Client: I have an 88-residue minibinder against a bacterial acylphosphatase.

The target sequence is: MTVRWLVRGRVQGVGFRYFVIRRAQAVGLAGWARNLPDGGVEVVARGTDDQLAALENALRVGPPRAEVTGVERQEVPDDPTLPKSFDIR

The starting design is: SKTNLSSEEIDEIGDESFKGLKEMYLEFLKERGLDFEEPESLARFNEYMEKLMELILEYIDEHPDATMDDMRAHKEEALEEIRKLMEQ

In silico complex, binder last:
């Protein structure tokens, strides 16, 4: 299944997207992360429920320099074309 | 620490660093006939990426007056340090 997260807080300029890549690749998720103009981070990932849950737990924590104040989850139409190497956009 | 760099500037350096690391690592793997998609290759990439980001962010903390030119020079030094680790 494919899930979209909107991550809010102090999450840009703190290595957040690279944190996401590391965690997603470690559990085998396809997808990407990008900075949003409003200061948030958008993450889209595809995998099993267990893989997606592991990533979501990591998003709520973030890297040491981040301050995550919210993570909004949305199930979206499945997208098997998501990059398996997990990209930054 | 209070850096003069914006979040966007810091992430720009991060993006350049990530791209540089990936290019360097792909070349290292190609020379050894290894594939990036193999689990061990990805795990090593992730370890190097974590170290690269730590070096970048620590430098910003230690040098609040660093300019983008300073950050790009430090990025190159950090990438060289990782290259030496790869080639042990």
């Amino acid at each position: 299944m494919t899930v979209r997260w909107l991550v809010r807080g102090r999450v840009q300029g703190v290595g957040f997207r690279y944190f996401v890549i590391r965690r997603a690749q470690a559990v085998g998720l396809a997808g990407w992360a990008r900075n949003l103009p409003d200061g948030g981070v958008e993450v889209v990932a595809r995998g099993t429920d267990d893989q997606l849950a592991a990533l979501e737990n990591a998003l709520r924590v973030g890297p040491p320099r981040a301050e995550v104040t919210g993570v909004e989850r949305q199930e979206v139409p499945d997208d098997p074309t998501l990059p398996k190497s997990f990209d930054i956009r | 620490s209070k850096t003069n760099l914006s979040s966007e500037e810091i992430d720009e350096i991060g993006d350049e660093s990530f791209k540089g690391l990936k290019e360097m690592y792909l070349e290292f793997l190609k020379e050894r006939g290894l594939d990036f998609e193999e689990p061990e290759s990805l795990a090593r990439f992730n370890e190097y990426m974590e170290k690269l980001m730590e070096l970048i962010l620590e430098y910003i903390d230690e040098h609040p007056d660093a300019t983008m030119d300073d950050m790009r020079a430090h990025k190159e030094e950090a990438l060289e340090e990782i290259r030496k680790l790869m080639e042990q």

How does it sit on the target?

Consultant: All the structures here, and every verdict on whether a mutation helps, hurts or changes nothing, are computed rather than measured. On the binder's first helix, Ser7 and Ile10 rest against target loop residues Gln12 and Gly13. Binder Asp11 hydrogen-bonds to the target's Gly13 backbone and Asn35, while Asp15 forms a salt bridge with target Arg17 and hydrogen-bonds to target Tyr18. Binder Phe18 lies against that tyrosine and target Ile21.

From the binder's second helix, Met49 and Met53 also meet target Tyr18. Binder Asn46 and Glu50 touch target Arg22, with Asn46 hydrogen-bonding to target Gln25. Further along, binder Leu57 leans on target Arg65, and Asp61 pairs with its charge.

Client: Calling the best design so far the parent, what does Gly14Ile do in the first round?

Consultant: It is predicted to strengthen binding. Gly14, in the binder's first helix, hardly reaches target Tyr18, whereas isoleucine packs against it, probably filling a gap. Binder Asp11 gains a salt bridge to target Arg17 and Met53 reaches target Gly15, although some contacts go, including Phe18's with target Ile21. This becomes the parent.

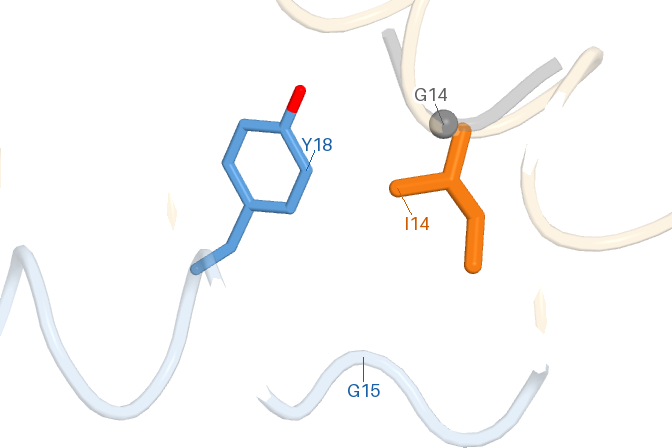
Gly14Ile beside target Gly15 and Tyr18, with the old side chain gray, the new one orange and target residues blue. In every panel, a dashed line is a polar contact in that particular model; the text follows the consensus of the predictions, so the two can differ.

Client: What about Leu55Met?

Consultant: Predicted binding stays about the same. Neither side chain at this second-helix position keeps contact with the target. A backbone hydrogen bond appears from binder Leu57 to target Arg65 without evident benefit, and the parent stays.

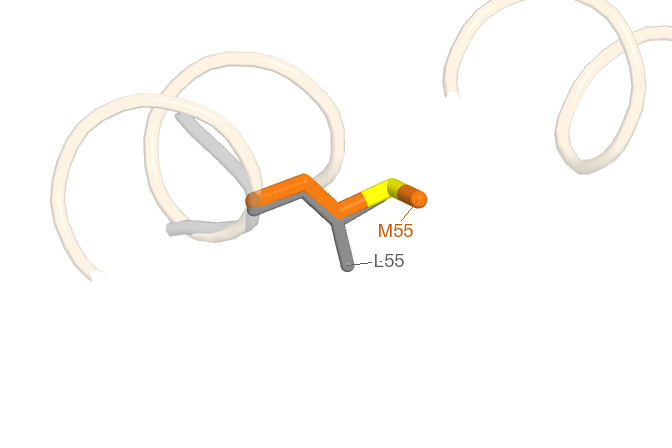
Leu55Met, with no target residue close enough to draw.

Client: And its neighbour, Ile56Leu?

Consultant: That is predicted to leave binding essentially unchanged. Neither isomer engages the target steadily, and although binder Glu50 settles against target Arg22, the mutation is not kept.

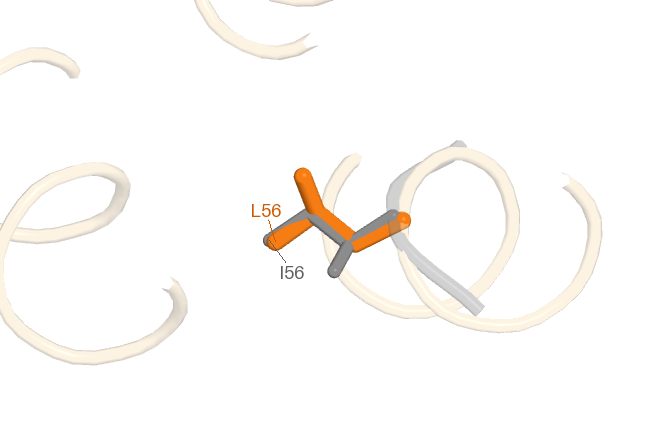
Ile56Leu, with no target residue within drawing range.

Client: How does Ala73Glu fare?

Consultant: It makes no appreciable difference to predicted binding. This position, in the binder's third helix, has no lasting target contact before or after. The extra contacts from the previous two rounds both recur, but the parent keeps alanine.

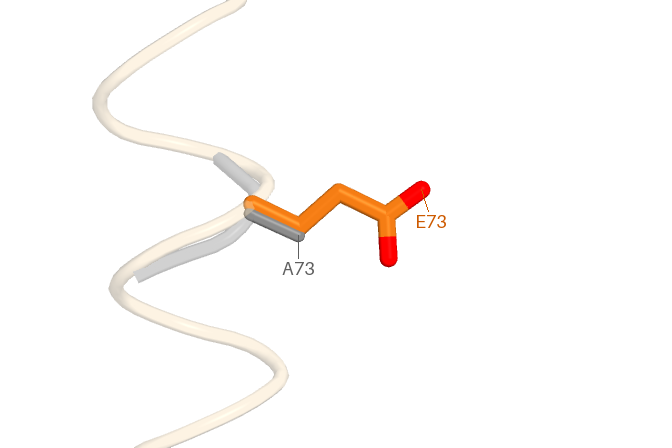
Ala73Glu, with no target residue near enough to show.

Client: What happens with Phe18Leu + Asp61Arg?

Consultant: The pair is predicted to weaken binding greatly. Binder Leu18 still touches target Tyr18, as phenylalanine did, but Arg61 replaces a salt bridge to target Arg65 with a nearby like charge. Repulsion is a plausible cause, though this round cannot separate the mutations. Both are dropped.

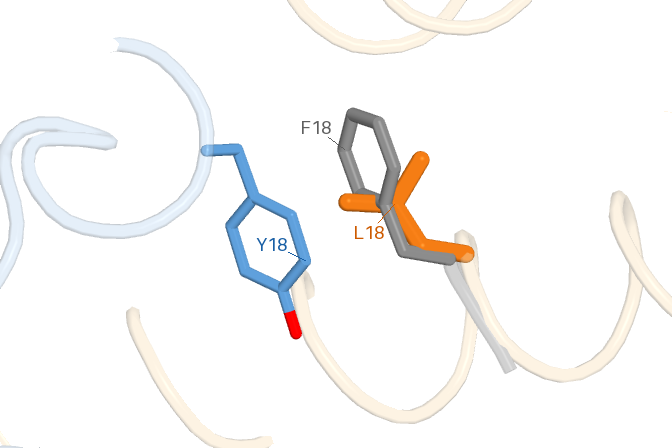
Phe18Leu beside target Tyr18.

Client: What does Asp11His do?

Consultant: Binding is predicted to weaken sharply. Binder Asp11 links the target's Gly13 backbone, Arg17 and Asn35. With histidine, the binder cannot be placed reliably, so its new contacts are unknown. A bulkier, mostly neutral ring presumably suits this site poorly, and aspartate stays.

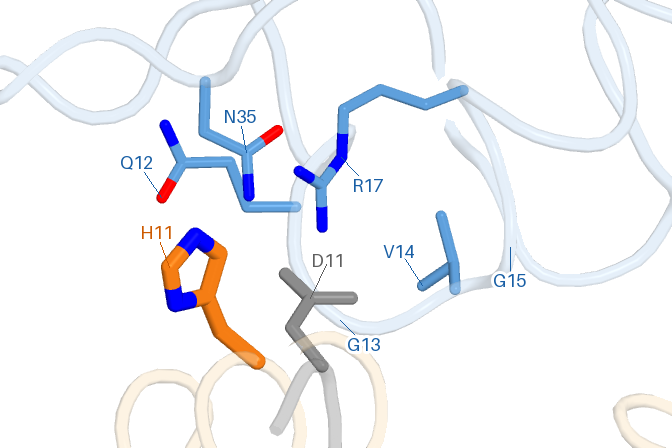
Asp11His with the target's Gln12 to Gly15 loop, Arg17 and Asn35.

Client: And Met53His, on the second helix?

Consultant: It is predicted to weaken binding. Methionine lies against target Gly15 and Tyr18. Histidine keeps the Gly15 contact and hydrogen-bonds to the target's Val14 backbone, but leaves the tyrosine, while binder Asp11 loses its salt bridge to target Arg17. The new polar bond apparently cannot repay those losses, so the parent stands.

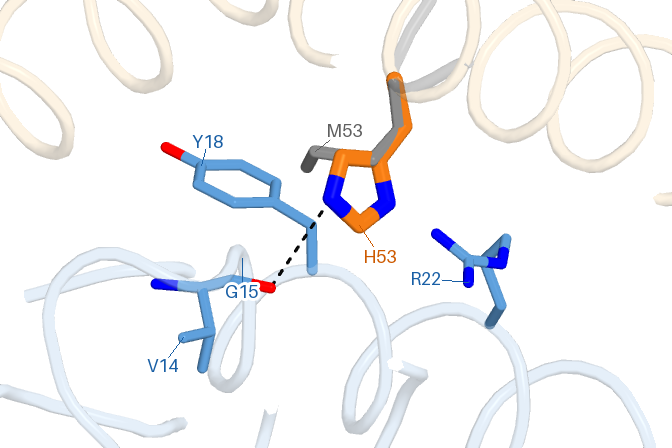
Met53His among target Val14, Gly15, Tyr18 and Arg22.

Client: What comes of Glu50Lys?

Consultant: This mutation is predicted to strengthen binding. Glutamate only grazes target Arg22 in the parent, whereas lysine lies against it despite their like charges. Binder Asn46 also gains hydrogen bonds to that arginine and its backbone. Charge alone would suggest the opposite outcome, so the packing and neighbouring bonds may outweigh the repulsion. Lys50 joins Ile14 in the parent.

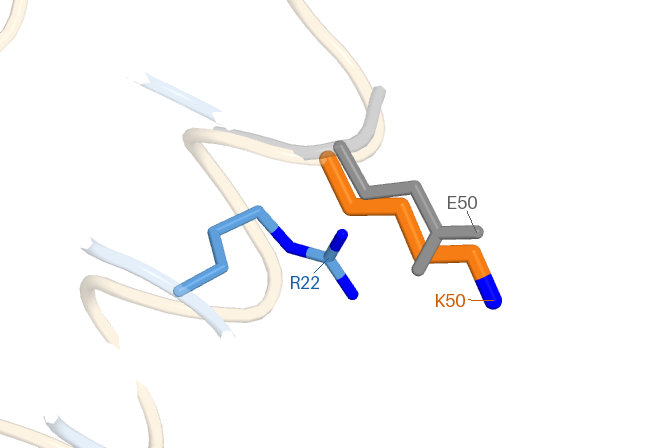
Glu50Lys beside target Arg22.

Client: How about Asp11Ser?

Consultant: The prediction is that it weakens binding. Serine preserves the hydrogen bonds to the target's Gly13 backbone and Asn35, but cannot form the salt bridge with Arg17. That suggests the negative charge itself contributes, and the parent retains it.

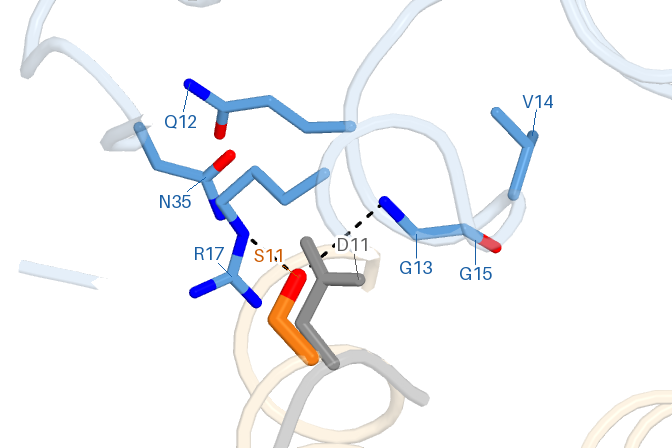
Asp11Ser near target Gly13, Arg17 and Asn35.

Client: What is the outcome of Ile14Glu + Phe45Tyr?

Consultant: Together they are predicted to weaken binding severely. Binder position 14 trades packing against target Tyr18 for a hydrogen bond to the target's Gly15 backbone. On the second helix, Tyr45 just brushes target Gln25, where phenylalanine had no stable contact. Losing the nonpolar cover on the target's tyrosine may be costly, but neither mutation is tested alone, and neither is kept.

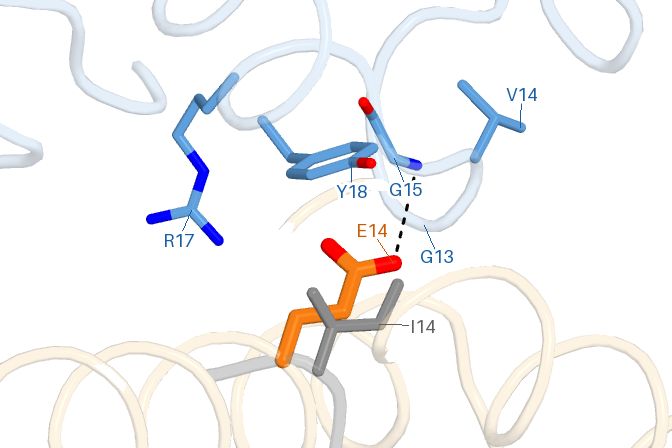
Ile14Glu with target Gly13, Val14, Gly15, Arg17 and Tyr18.

Client: And Met49Tyr?

Consultant: Much weaker binding is predicted. In this parent, binder Met49 nestles against target Ile21 and Arg22, while its replacement meets target Tyr18 instead. Binder Asn46 loses its hydrogen bonds to Arg22, and Met53 leaves target Gly15. A rigid ring probably fits less well than flexible methionine, which stays.

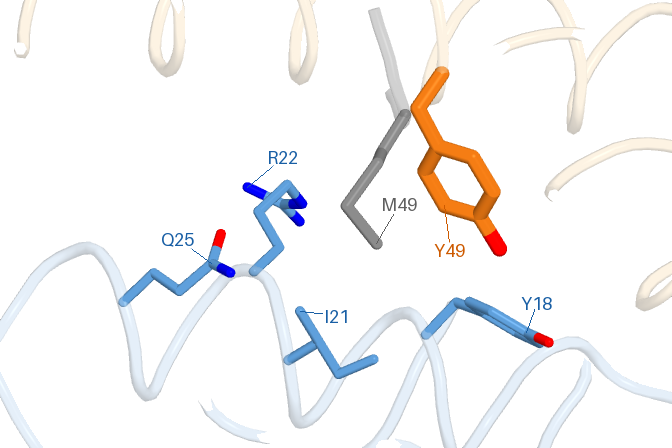
Met49Tyr among target Tyr18, Ile21, Arg22 and Gln25.

Client: What does Asp11Lys give?

Consultant: It is predicted to weaken binding greatly. No trustworthy arrangement of the complex emerges, so I cannot describe lysine's contacts. In aspartate's place, it would bring a long, positive side chain toward target Arg17, a likely mismatch. The parent is unchanged.

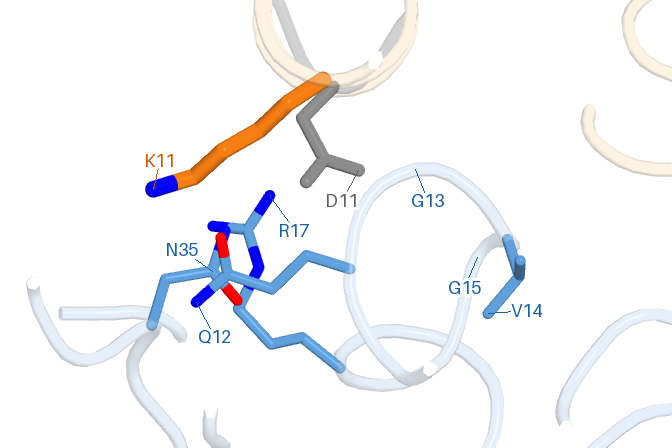
Asp11Lys laid onto the parent's pose, near target Gly13, Arg17 and Asn35.

Client: What about Phe18Leu by itself?

Consultant: Alone, it is predicted to weaken binding. Leucine still meets target Tyr18, perhaps less fully than an aromatic ring, and binder Asn46 loses its hydrogen bonds to target Arg22. The setback is smaller than with Asp61Arg included, hinting that the charge reversal also hurts, though the parents differ. The binder keeps Phe18.

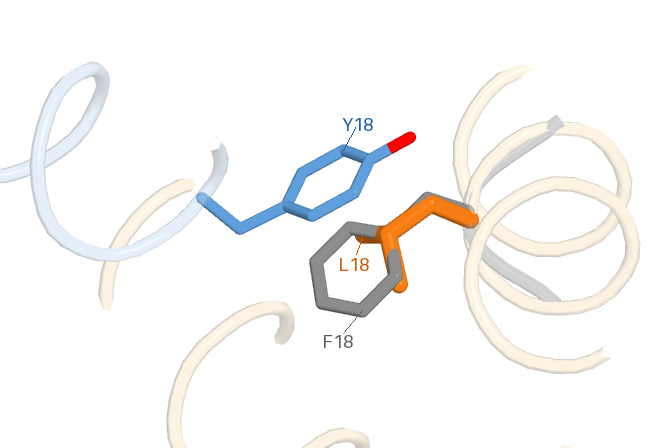
Phe18Leu next to target Tyr18.

Client: How does Asp11Asn compare with the parent?

Consultant: Predicted binding weakens by a wide margin. Asparagine holds the target's Gly13 backbone but loses both Arg17 and Asn35, and binder Asn46's hydrogen bonds to target Arg22 disappear. Serine retains Asn35 and suffers less, so matching aspartate's bonds seems more important than matching its shape. Aspartate remains.

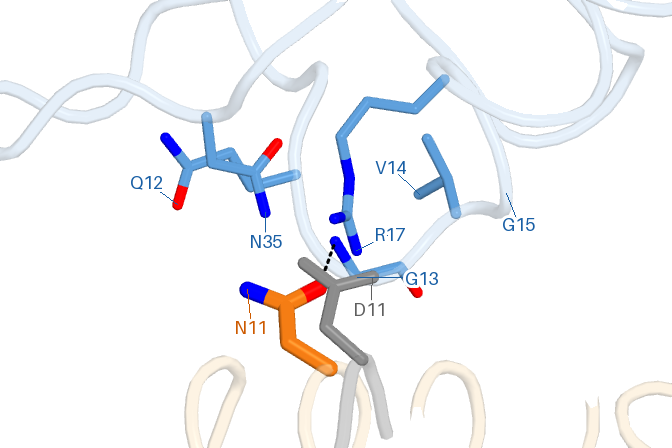
Asp11Asn beside the target's Gln12 to Gly15 loop, Arg17 and Asn35.

Client: And Asp11Arg?

Consultant: Arginine is predicted to weaken binding drastically and is not adopted. As with histidine and lysine, the binder's placement is too uncertain to read contacts from. Both bulk and positive charge probably conflict with the site where aspartate joins target Gly13, Arg17 and Asn35.

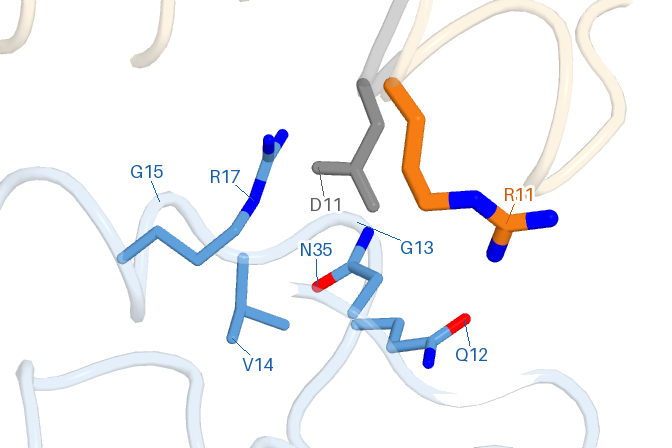
Asp11Arg laid onto the parent's pose, with target Gly13, Arg17 and Asn35.

Client: What does Lys50Trp do?

Consultant: It is predicted to weaken binding. Tryptophan removes the like charge beside target Arg22, still touches that residue and also reaches target Phe19, so its own contacts do not explain the result. The cost may lie with binder Asn46, whose hydrogen bonds to Arg22 vanish. Lysine stays.

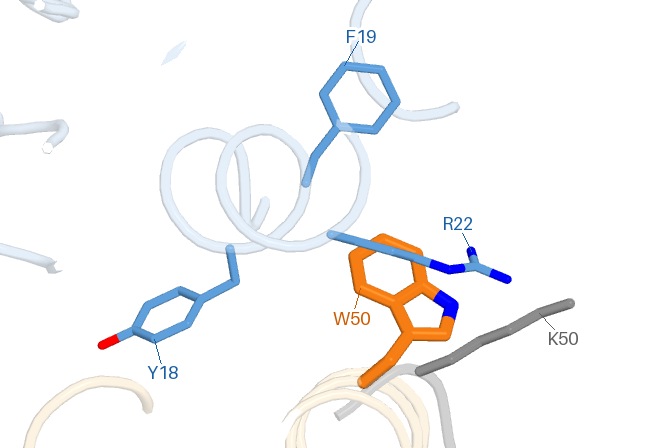
Lys50Trp with target Tyr18, Phe19 and Arg22.

Client: What happens with Leu42Lys + Leu57Phe?

Consultant: These second-helix mutations are predicted to strengthen binding. Binder Leu42 only skims target Gln25, and lysine there has no persistent contact. Binder Phe57 keeps leucine's contact with target Arg65 and extends to target Val14, while Asn46 loses its hydrogen bond to the target's Arg22 backbone. The ring's broader packing is a plausible explanation, but neither mutation is isolated. Both enter the parent.

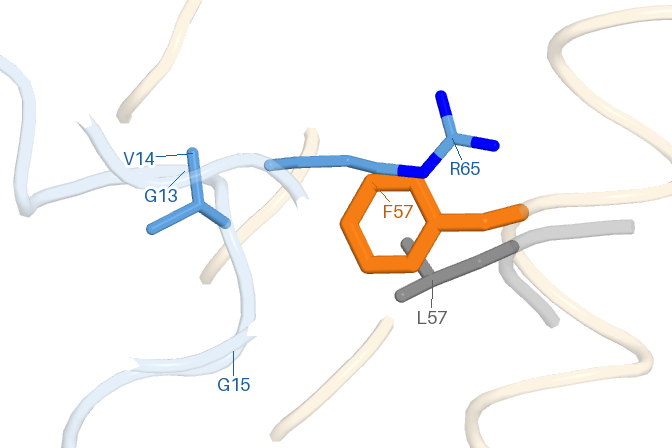
Leu57Phe among target Gly13, Val14, Gly15 and Arg65.

Client: And Met49Trp?

Consultant: Binding is predicted to weaken. Binder Met49 now spans target Tyr18, Ile21 and Arg22, whereas tryptophan reaches only the tyrosine. Binder Lys50 also comes off target Arg22, and Met53 off target Gly15 and Tyr18. As with Met49Tyr, an aromatic side chain seems to disturb the surrounding fit, so methionine is retained.

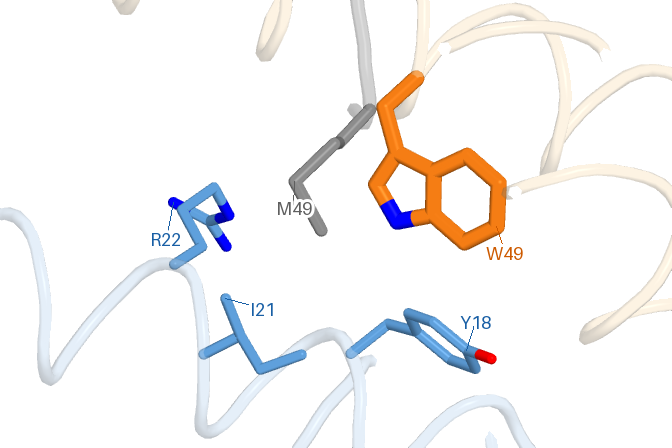
Met49Trp beside target Tyr18, Ile21 and Arg22.

Client: Which design comes out best overall?

Consultant: The one carrying Gly14Ile + Leu42Lys + Glu50Lys + Leu57Phe. It is predicted to bind far more strongly than the starting design, and its interface is modelled with confidence.

Its sequence is: SKTNLSSEEIDEIIDESFKGLKEMYLEFLKERGLDFEEPESKARFNEYMKKLMELIFEYIDEHPDATMDDMRAHKEEALEEIRKLMEQ

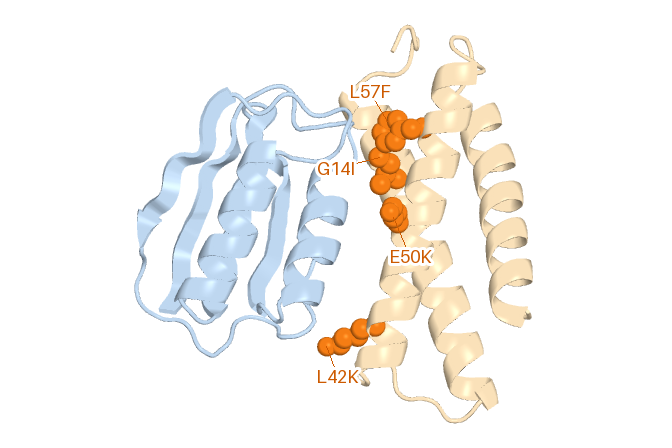
The whole final complex, with the target pale blue, the binder pale orange and side chains that differ from the start as orange spheres.

Client: So what does this target want from a binder?

Consultant: The predictions favor aspartate at binder position 11, joining the target's Gly13 backbone, Arg17 and Asn35. Every replacement tried fares worse, with serine the least damaging. They also favor nonpolar packing around target Tyr18, supplied by the binder's Ile14, aromatic Phe18 and flexible Met49 and Met53.

Beside target Arg22, lysine at binder position 50 does better than glutamate or tryptophan, possibly by supporting the contacts of binder Asn46. Phenylalanine at 57 spans target Val14 and Arg65, though its benefit is seen only together with Lys42. Binder Asp15 and Asp61 pair with target Arg17 and Arg65 respectively, but neither is tested alone.

The predictions argue against bulky or positive side chains at 11, aromatic rings at 49, histidine at 53 and leucine at 18. Glutamate at 14 and arginine at 61 are suspect too, on the evidence of paired mutations. The changes tried at 55, 56 and 73, which lack steady contact with the target, offer no predicted gain.